The binder covered a surface of β-strands and loops on the histone acetyltransferase Rv0428c-like SH3 domain-containing protein from Actinomycetes. The strands presented a mixture of nonpolar and charged side chains, and the adjoining loops were rich in proline and arginine.

Target sequence, possibly one domain of the protein: MQTPGELLATLPLGTRVVVRHRISGGFTDSLGDLMSLDASTCTVRTRRGDDVVRLDDVTAAKTVPPAPPRRAPRRRPTGDGPDR

Starting design, a 93-residue minibinder: PSLEERIEAIDELSLNEQEALANEIVKQGKVDLLKKFLLLAAKKKRYHTSPIDKLEIGMLWIQSAFIKEKNVSKKLIDSVYDFYEKEEDKLEQ

This is the structural model for those sequences.
Amino acid sequence: MQTPGELLATLPLGTRVVVRHRISGGFTDSLGDLMSLDASTCTVRTRRGDDVVRLDDVTAAKTVPPAPPRRAPRRRPTGDGPDR
Amino acid sequence: PSLEERIEAIDELSLNEQEALANEIVKQGKVDLLKKFLLLAAKKKRYHTSPIDKLEIGMLWIQSAFIKEKNVSKKLIDSVYDFYEKEEDKLEQ
Repeated sequence: MQTPGELLATLPLGTRVVVRHRISGGFTDSLGDLMSLDASTCTVRTRRGDDVVRLDDVTAAKTVPPAPPRRAPRRRPTGDGPDR
Repeated sequence: PSLEERIEAIDELSLNEQEALANEIVKQGKVDLLKKFLLLAAKKKRYHTSPIDKLEIGMLWIQSAFIKEKNVSKKLIDSVYDFYEKEEDKLEQ
């Protein structure tokens, strides 16, 4: 892949990604599902909402596996109180 | 550089280099290094990414490494997942 924007353009929508991009004061990562892509922006649906990211600001992009399983209570041995 | 030196400098690694590091740690089967990898991923502040997201990204690399390395013991896998969940809970408070 030549550029992060070119990588993102090859992905089906819904692919889980991490997108590293410029912001005021530095760089950050948007982790989530790739919801849309056009010539100038992409949208990543994160756990906190949709991040709309200008492709010109993207410095790295990578596909990631599905989120680790841990979102709902599962009555695990460690779920009822202090544990090691 | 050693695995431990690379772990200490985790936030200087590219996303691909972090994944490669996780693969190597899992191949050696060293649970304590996997836990350190996750802790330092969340703690380092080079990027403005939230600590909870950094922890998840690190765990995604480990999860991918578990799939690739077929000889990883179930006890090691369970220990790392238990550790990750405890650290995730701390960061959500």

All structures and binding changes described here were computed, not observed. Each mutant was compared with its parent, the best design up to that point.

## Mutant 1: p.Ser64Tyr

The p.Ser64Tyr mutation, in binder helix 4, came out far behind in the prediction. Serine had made no stable contact with the target, and the mutant could not be placed reliably, so the contacts offered no explanation.

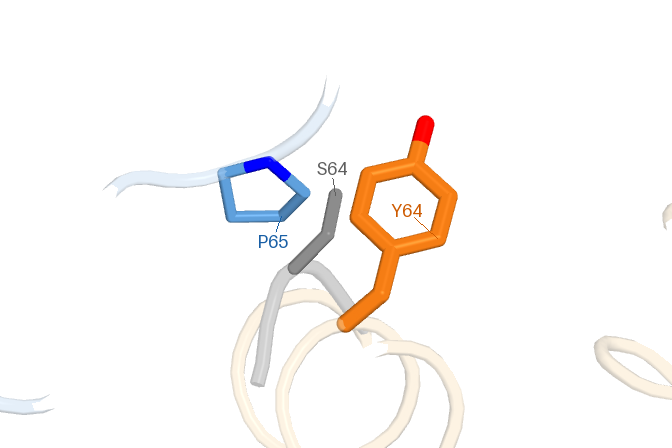
The p.Ser64Tyr site near target Pro65, with the old side chain gray, the new one orange and the target blue. Here and below, any dashes link polar atoms that lie close in one sampled model; the text goes by what most predictions agree on, which may be fewer bonds.

## Mutant 2: p.Leu60Glu

In the same helix, p.Leu60Glu was predicted to be very harmful. Leucine had rested against target Val64, Pro65, Ala67 and Pro68. Glutamate retained Val64, reached Leu31 and formed a salt bridge with Arg16, but binder Glu56 and Tyr84 also lost their contact with target Pro68. The new ion pair probably could not offset placing a charge against this nonpolar patch.

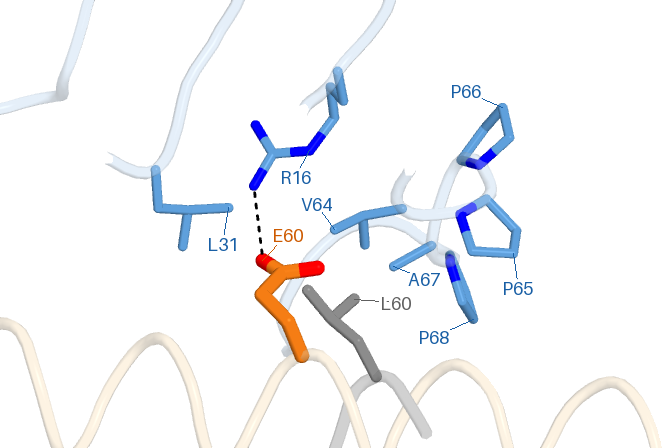
The p.Leu60Glu site with target Arg16, Leu31 and Val64 through Pro68.

## Mutant 3: p.Leu60Ala

The p.Leu60Ala mutation came out ahead in the prediction and was carried forward. Of leucine's partners, alanine kept only target Val64. Contacts shifted elsewhere, with the backbone of binder Leu13 gaining a hydrogen bond to target Arg20. A small nonpolar side chain may have let helix 4 settle more comfortably, despite touching less.

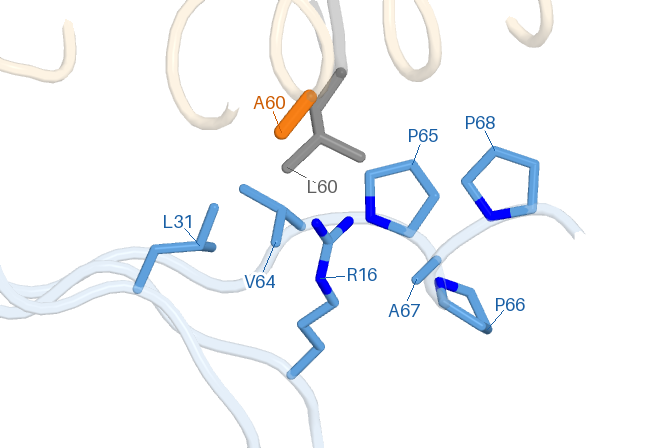
The p.Leu60Ala site with target Arg16, Leu31 and Val64 through Pro68.

## Mutant 4: p.Glu56Asp

The prediction put p.Glu56Asp, in helix 4, behind the new parent. Glutamate had formed salt bridges with target Arg16 and Arg47 while lying against Leu31. Aspartate kept only the Arg47 bridge. With the charge unchanged, shorter reach was the likely cost.

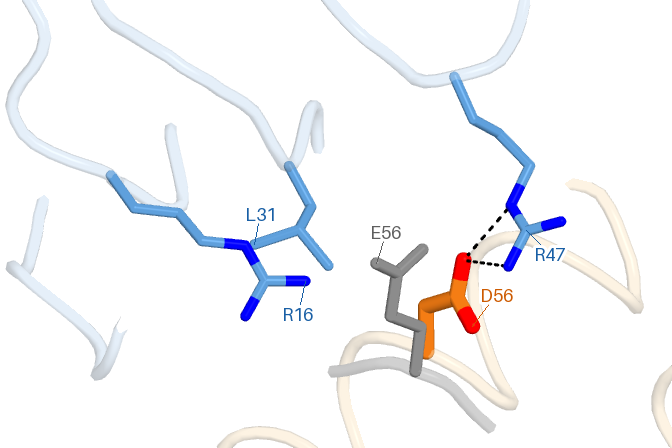
The p.Glu56Asp site with target Arg16, Leu31 and Arg47.

## Mutant 5: p.Asp89Gln

In helix 5, p.Asp89Gln was predicted to be harmful. Aspartate had paired with target Arg70 and Arg74, whereas neutral glutamine found no lasting partner. Binder Glu85 also traded its salt bridge with target Arg70 for one with Arg71. This basic loop appeared to favor a negative charge at binder position 89.

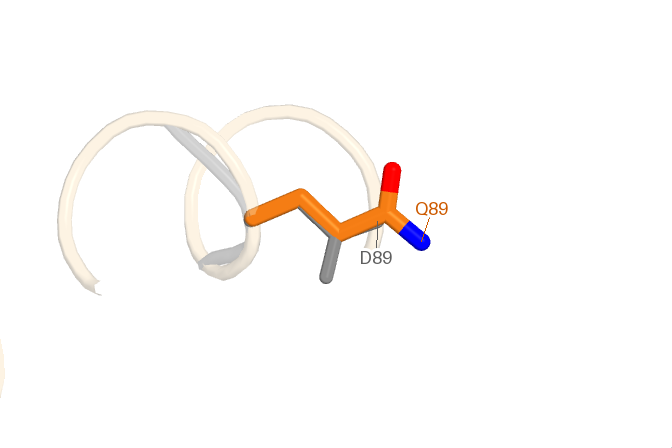
The p.Asp89Gln site, with the parent binder overlaid on the mutant's pose and no target residue near enough to draw.

## Mutant 6: p.Ile52Gly

The p.Ile52Gly mutation, in helix 4, was predicted to be harmless, though it brought no gain and was not kept. Isoleucine had leaned on target Arg47, and glycine gave up that contact, which apparently contributed little.

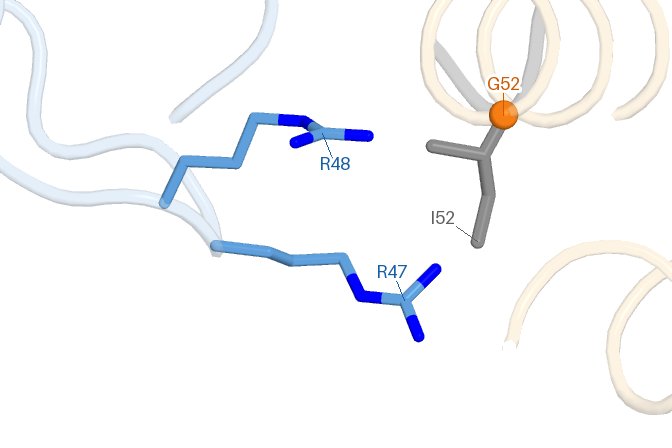
The p.Ile52Gly site with target Arg47 and Arg48.

## Mutant 7: p.Ile77Lys

With p.Ile77Lys in helix 5, the prediction hardly moved, and the parent was retained. Both side chains only grazed target Arg71, so the added positive charge was probably too peripheral to matter.

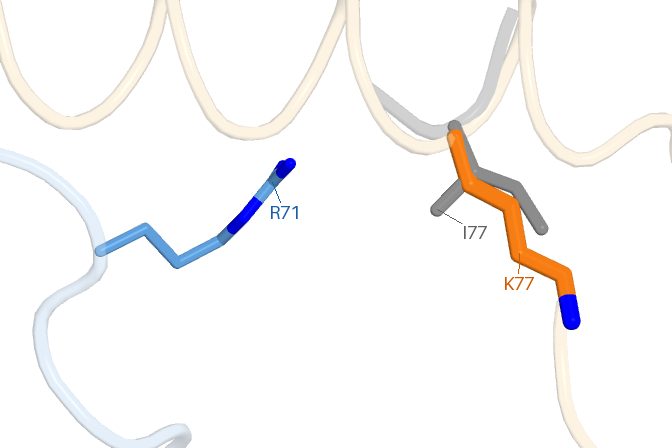
The p.Ile77Lys site with target Arg71.

## Mutant 8: p.Ser64Tyr

The p.Ser64Tyr mutation, now made in the Ala60 binder, came out ahead in the prediction and gave the next parent. Serine had touched only target Pro65. Tyrosine lay along target Thr63, Val64 and Pro65, hydrogen-bonding to the Thr63 side chain and to the backbones of Thr63 and Val64.

This design differed from mutant 1 only by p.Leu60Ala, so the predicted benefit depended on that mutation. Binder positions 60 and 64 lie about one helical turn apart, and alanine plausibly left room for the ring that leucine had not.

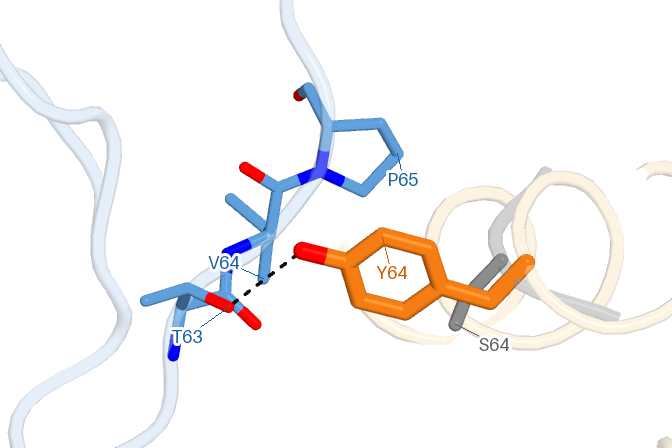
The p.Ser64Tyr site with target Thr63, Val64 and Pro65.

## Mutant 9: p.Tyr81Glu

In helix 5, p.Tyr81Glu fell far behind the parent in the prediction. Tyrosine had packed against target Pro68 and Arg71, while glutamate merely brushed Arg71. Binder Glu85 also lost its salt bridge to target Arg70. Even beside a basic loop, an acid seemed a poor substitute for a broad aromatic surface.

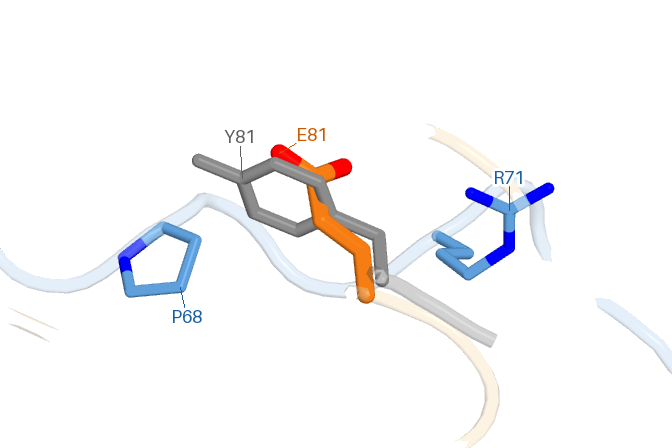
The p.Tyr81Glu site with target Pro68 and Arg71.

## Mutant 10: p.Thr49Lys

The p.Thr49Lys mutation, in a binder loop, was predicted to be very harmful. Threonine had hydrogen-bonded to both the backbone and side chain of target Asp29, and through its own backbone to Thr28. Lysine exchanged these bonds for a salt bridge with target Asp51, and neighboring binder Tyr47 and His48 lost contacts too. The long side chain likely disturbed the loop's fit against the target strand.

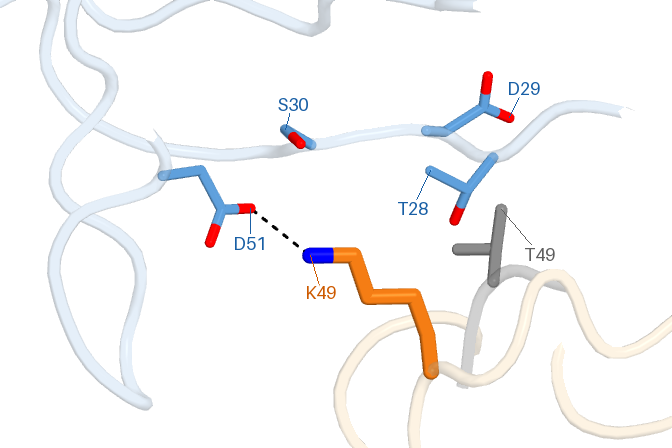
The p.Thr49Lys site with target Thr28, Asp29, Ser30 and Asp51.

## Mutant 11: p.Thr49Ile

At the same position, p.Thr49Ile came out behind in the prediction. Isoleucine, branched like threonine but lacking its hydroxyl, sat against target Thr28 and Asp29 without hydrogen-bonding to either. Its similar shape may have made it less costly than lysine, while the remaining penalty suggested that the hydroxyl mattered.

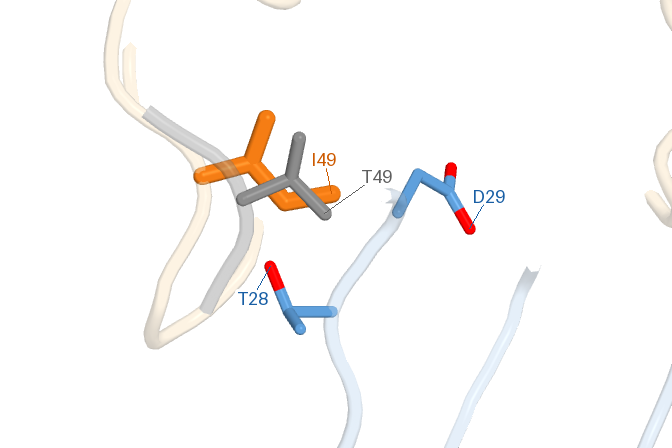
The p.Thr49Ile site with target Thr28 and Asp29.

## Mutant 12: p.Tyr47Glu

In the same loop, p.Tyr47Glu was predicted to be harmful. Tyrosine had hydrogen-bonded to target Arg20 and packed against both Arg20 and Phe27. Glutamate scarcely reached Phe27 and formed no bridge with Arg20. Losing the ring and its hydroxyl probably loosened the loop, as binder Thr49 also lost contacts with target Asp29.

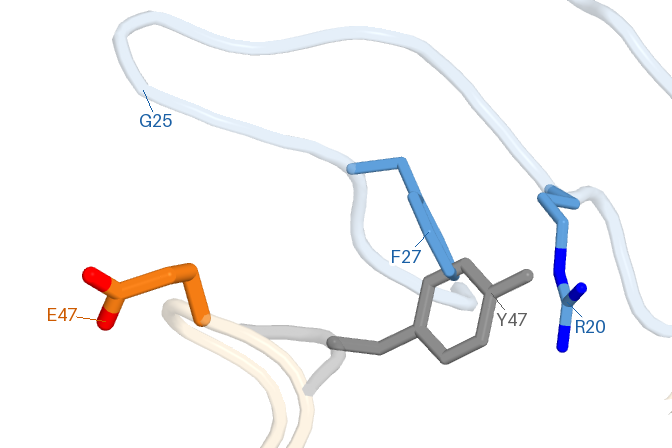
The p.Tyr47Glu site with target Arg20, Gly25 and Phe27.

## Mutant 13: p.Asp89Arg

The prediction placed p.Asp89Arg, in helix 5, behind the parent. Salt bridges with target Arg70 and Arg74 gave way to a positive charge near Arg70, from which binder Glu85 also disengaged. Together with the glutamine result, this pointed to loss of the acid as the shared cause.

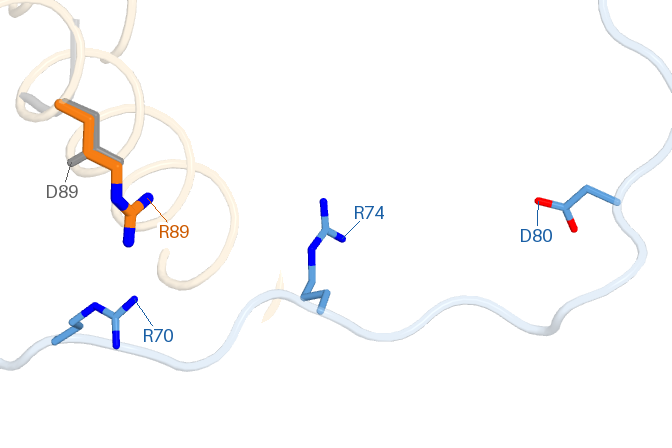
The p.Asp89Arg site with target Arg70, Arg74 and Asp80.

## Mutant 14: p.Glu56Phe

The p.Glu56Phe mutation, in helix 4, came out about level in the prediction and was not adopted. Phenylalanine gave up the salt bridges to target Arg16 and Arg47 but packed against Leu31 and Arg47. Given the aspartate result, reaching Leu31 may have mattered more here than carrying a charge.

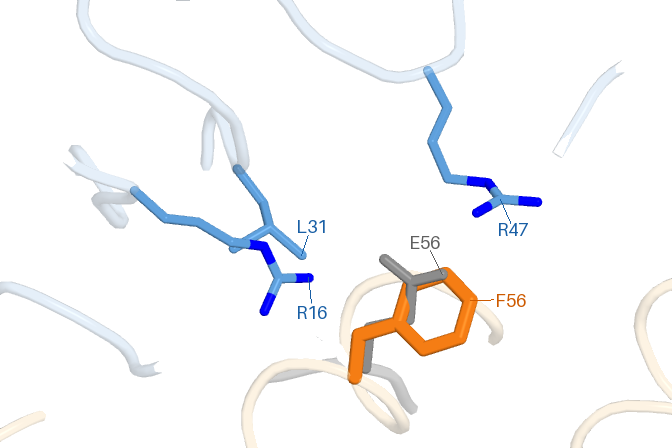
The p.Glu56Phe site with target Arg16, Leu31 and Arg47.

## Mutant 15: p.Asp78Glu

In helix 5, p.Asp78Glu was predicted to be neither helpful nor harmful, leaving the parent in place. Glutamate lost aspartate's salt bridge with target Arg71, but binder Asp82 formed one instead, which may have compensated.

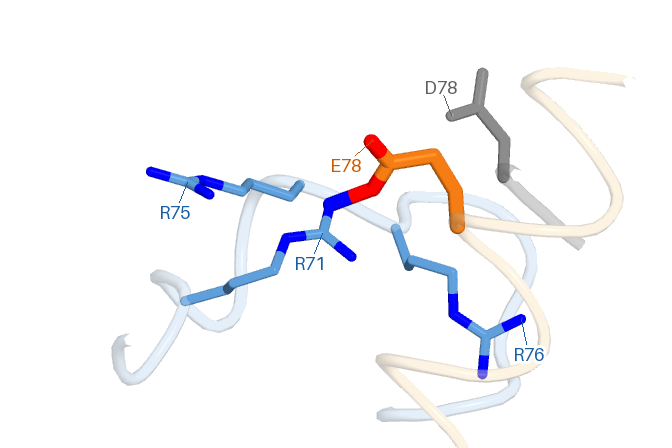
The p.Asp78Glu site with target Arg71, Arg75 and Arg76.

## Mutant 16: p.Ile57His

With p.Ile57His in helix 4, the design came out far behind in the prediction. Isoleucine had fitted against target Val18, Asp29 and Leu31. Histidine lost Leu31, and binder His48 lost its hydrogen bonds to the backbones of target Gly25 and Phe27. A polar ring probably suited this largely aliphatic site poorly and unsettled the nearby binder loop.

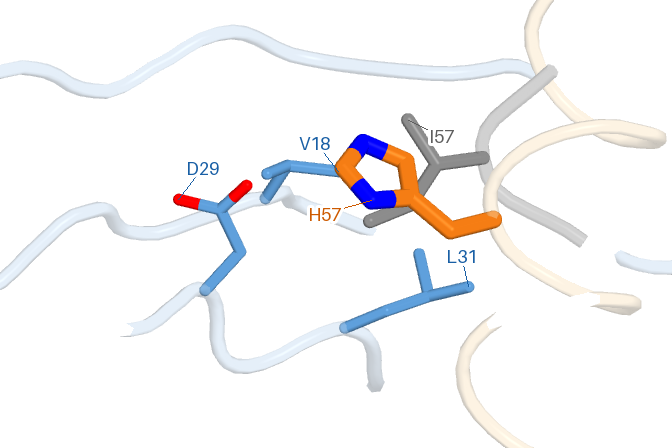
The p.Ile57His site with target Val18, Asp29 and Leu31.

## Final design and target preferences

The best design was mutant 8, carrying p.Leu60Ala + p.Ser64Tyr. It came out far ahead of the starting design in the prediction, and its interface was modelled with confidence.

Final sequence: PSLEERIEAIDELSLNEQEALANEIVKQGKVDLLKKFLLLAAKKKRYHTSPIDKLEIGMAWIQYAFIKEKNVSKKLIDSVYDFYEKEEDKLEQ

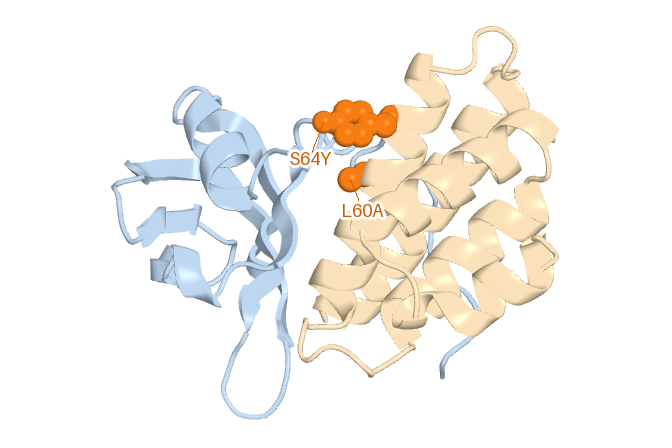
The final complex, with the target pale blue, the binder pale orange and the side chains from p.Leu60Ala + p.Ser64Tyr as orange spheres.

The predictions favored three features in a binder. The first was a loop fitted to the target's Phe27–Asp29 strand, with an aromatic residue at binder position 47, hydrogen bonds from His48 and a small hydroxyl-bearing side chain at 49. The second was a helix 4 face with a long-reaching side chain at 56, an aliphatic one at 57, and alanine at 60 paired with tyrosine at 64. The third was a helix 5 that met the target's proline- and arginine-rich loop with a ring at 81 and an acid at 89. Binder positions 52, 77 and 78 tolerated the one mutation tried at each.

The predictions disfavored glutamate at binder positions 47, 60 and 81, despite the target's many arginines. They also penalized lysine or isoleucine at 49, aspartate at 56, histidine at 57, a neutral or positive residue at 89, and tyrosine at 64 while leucine occupied 60.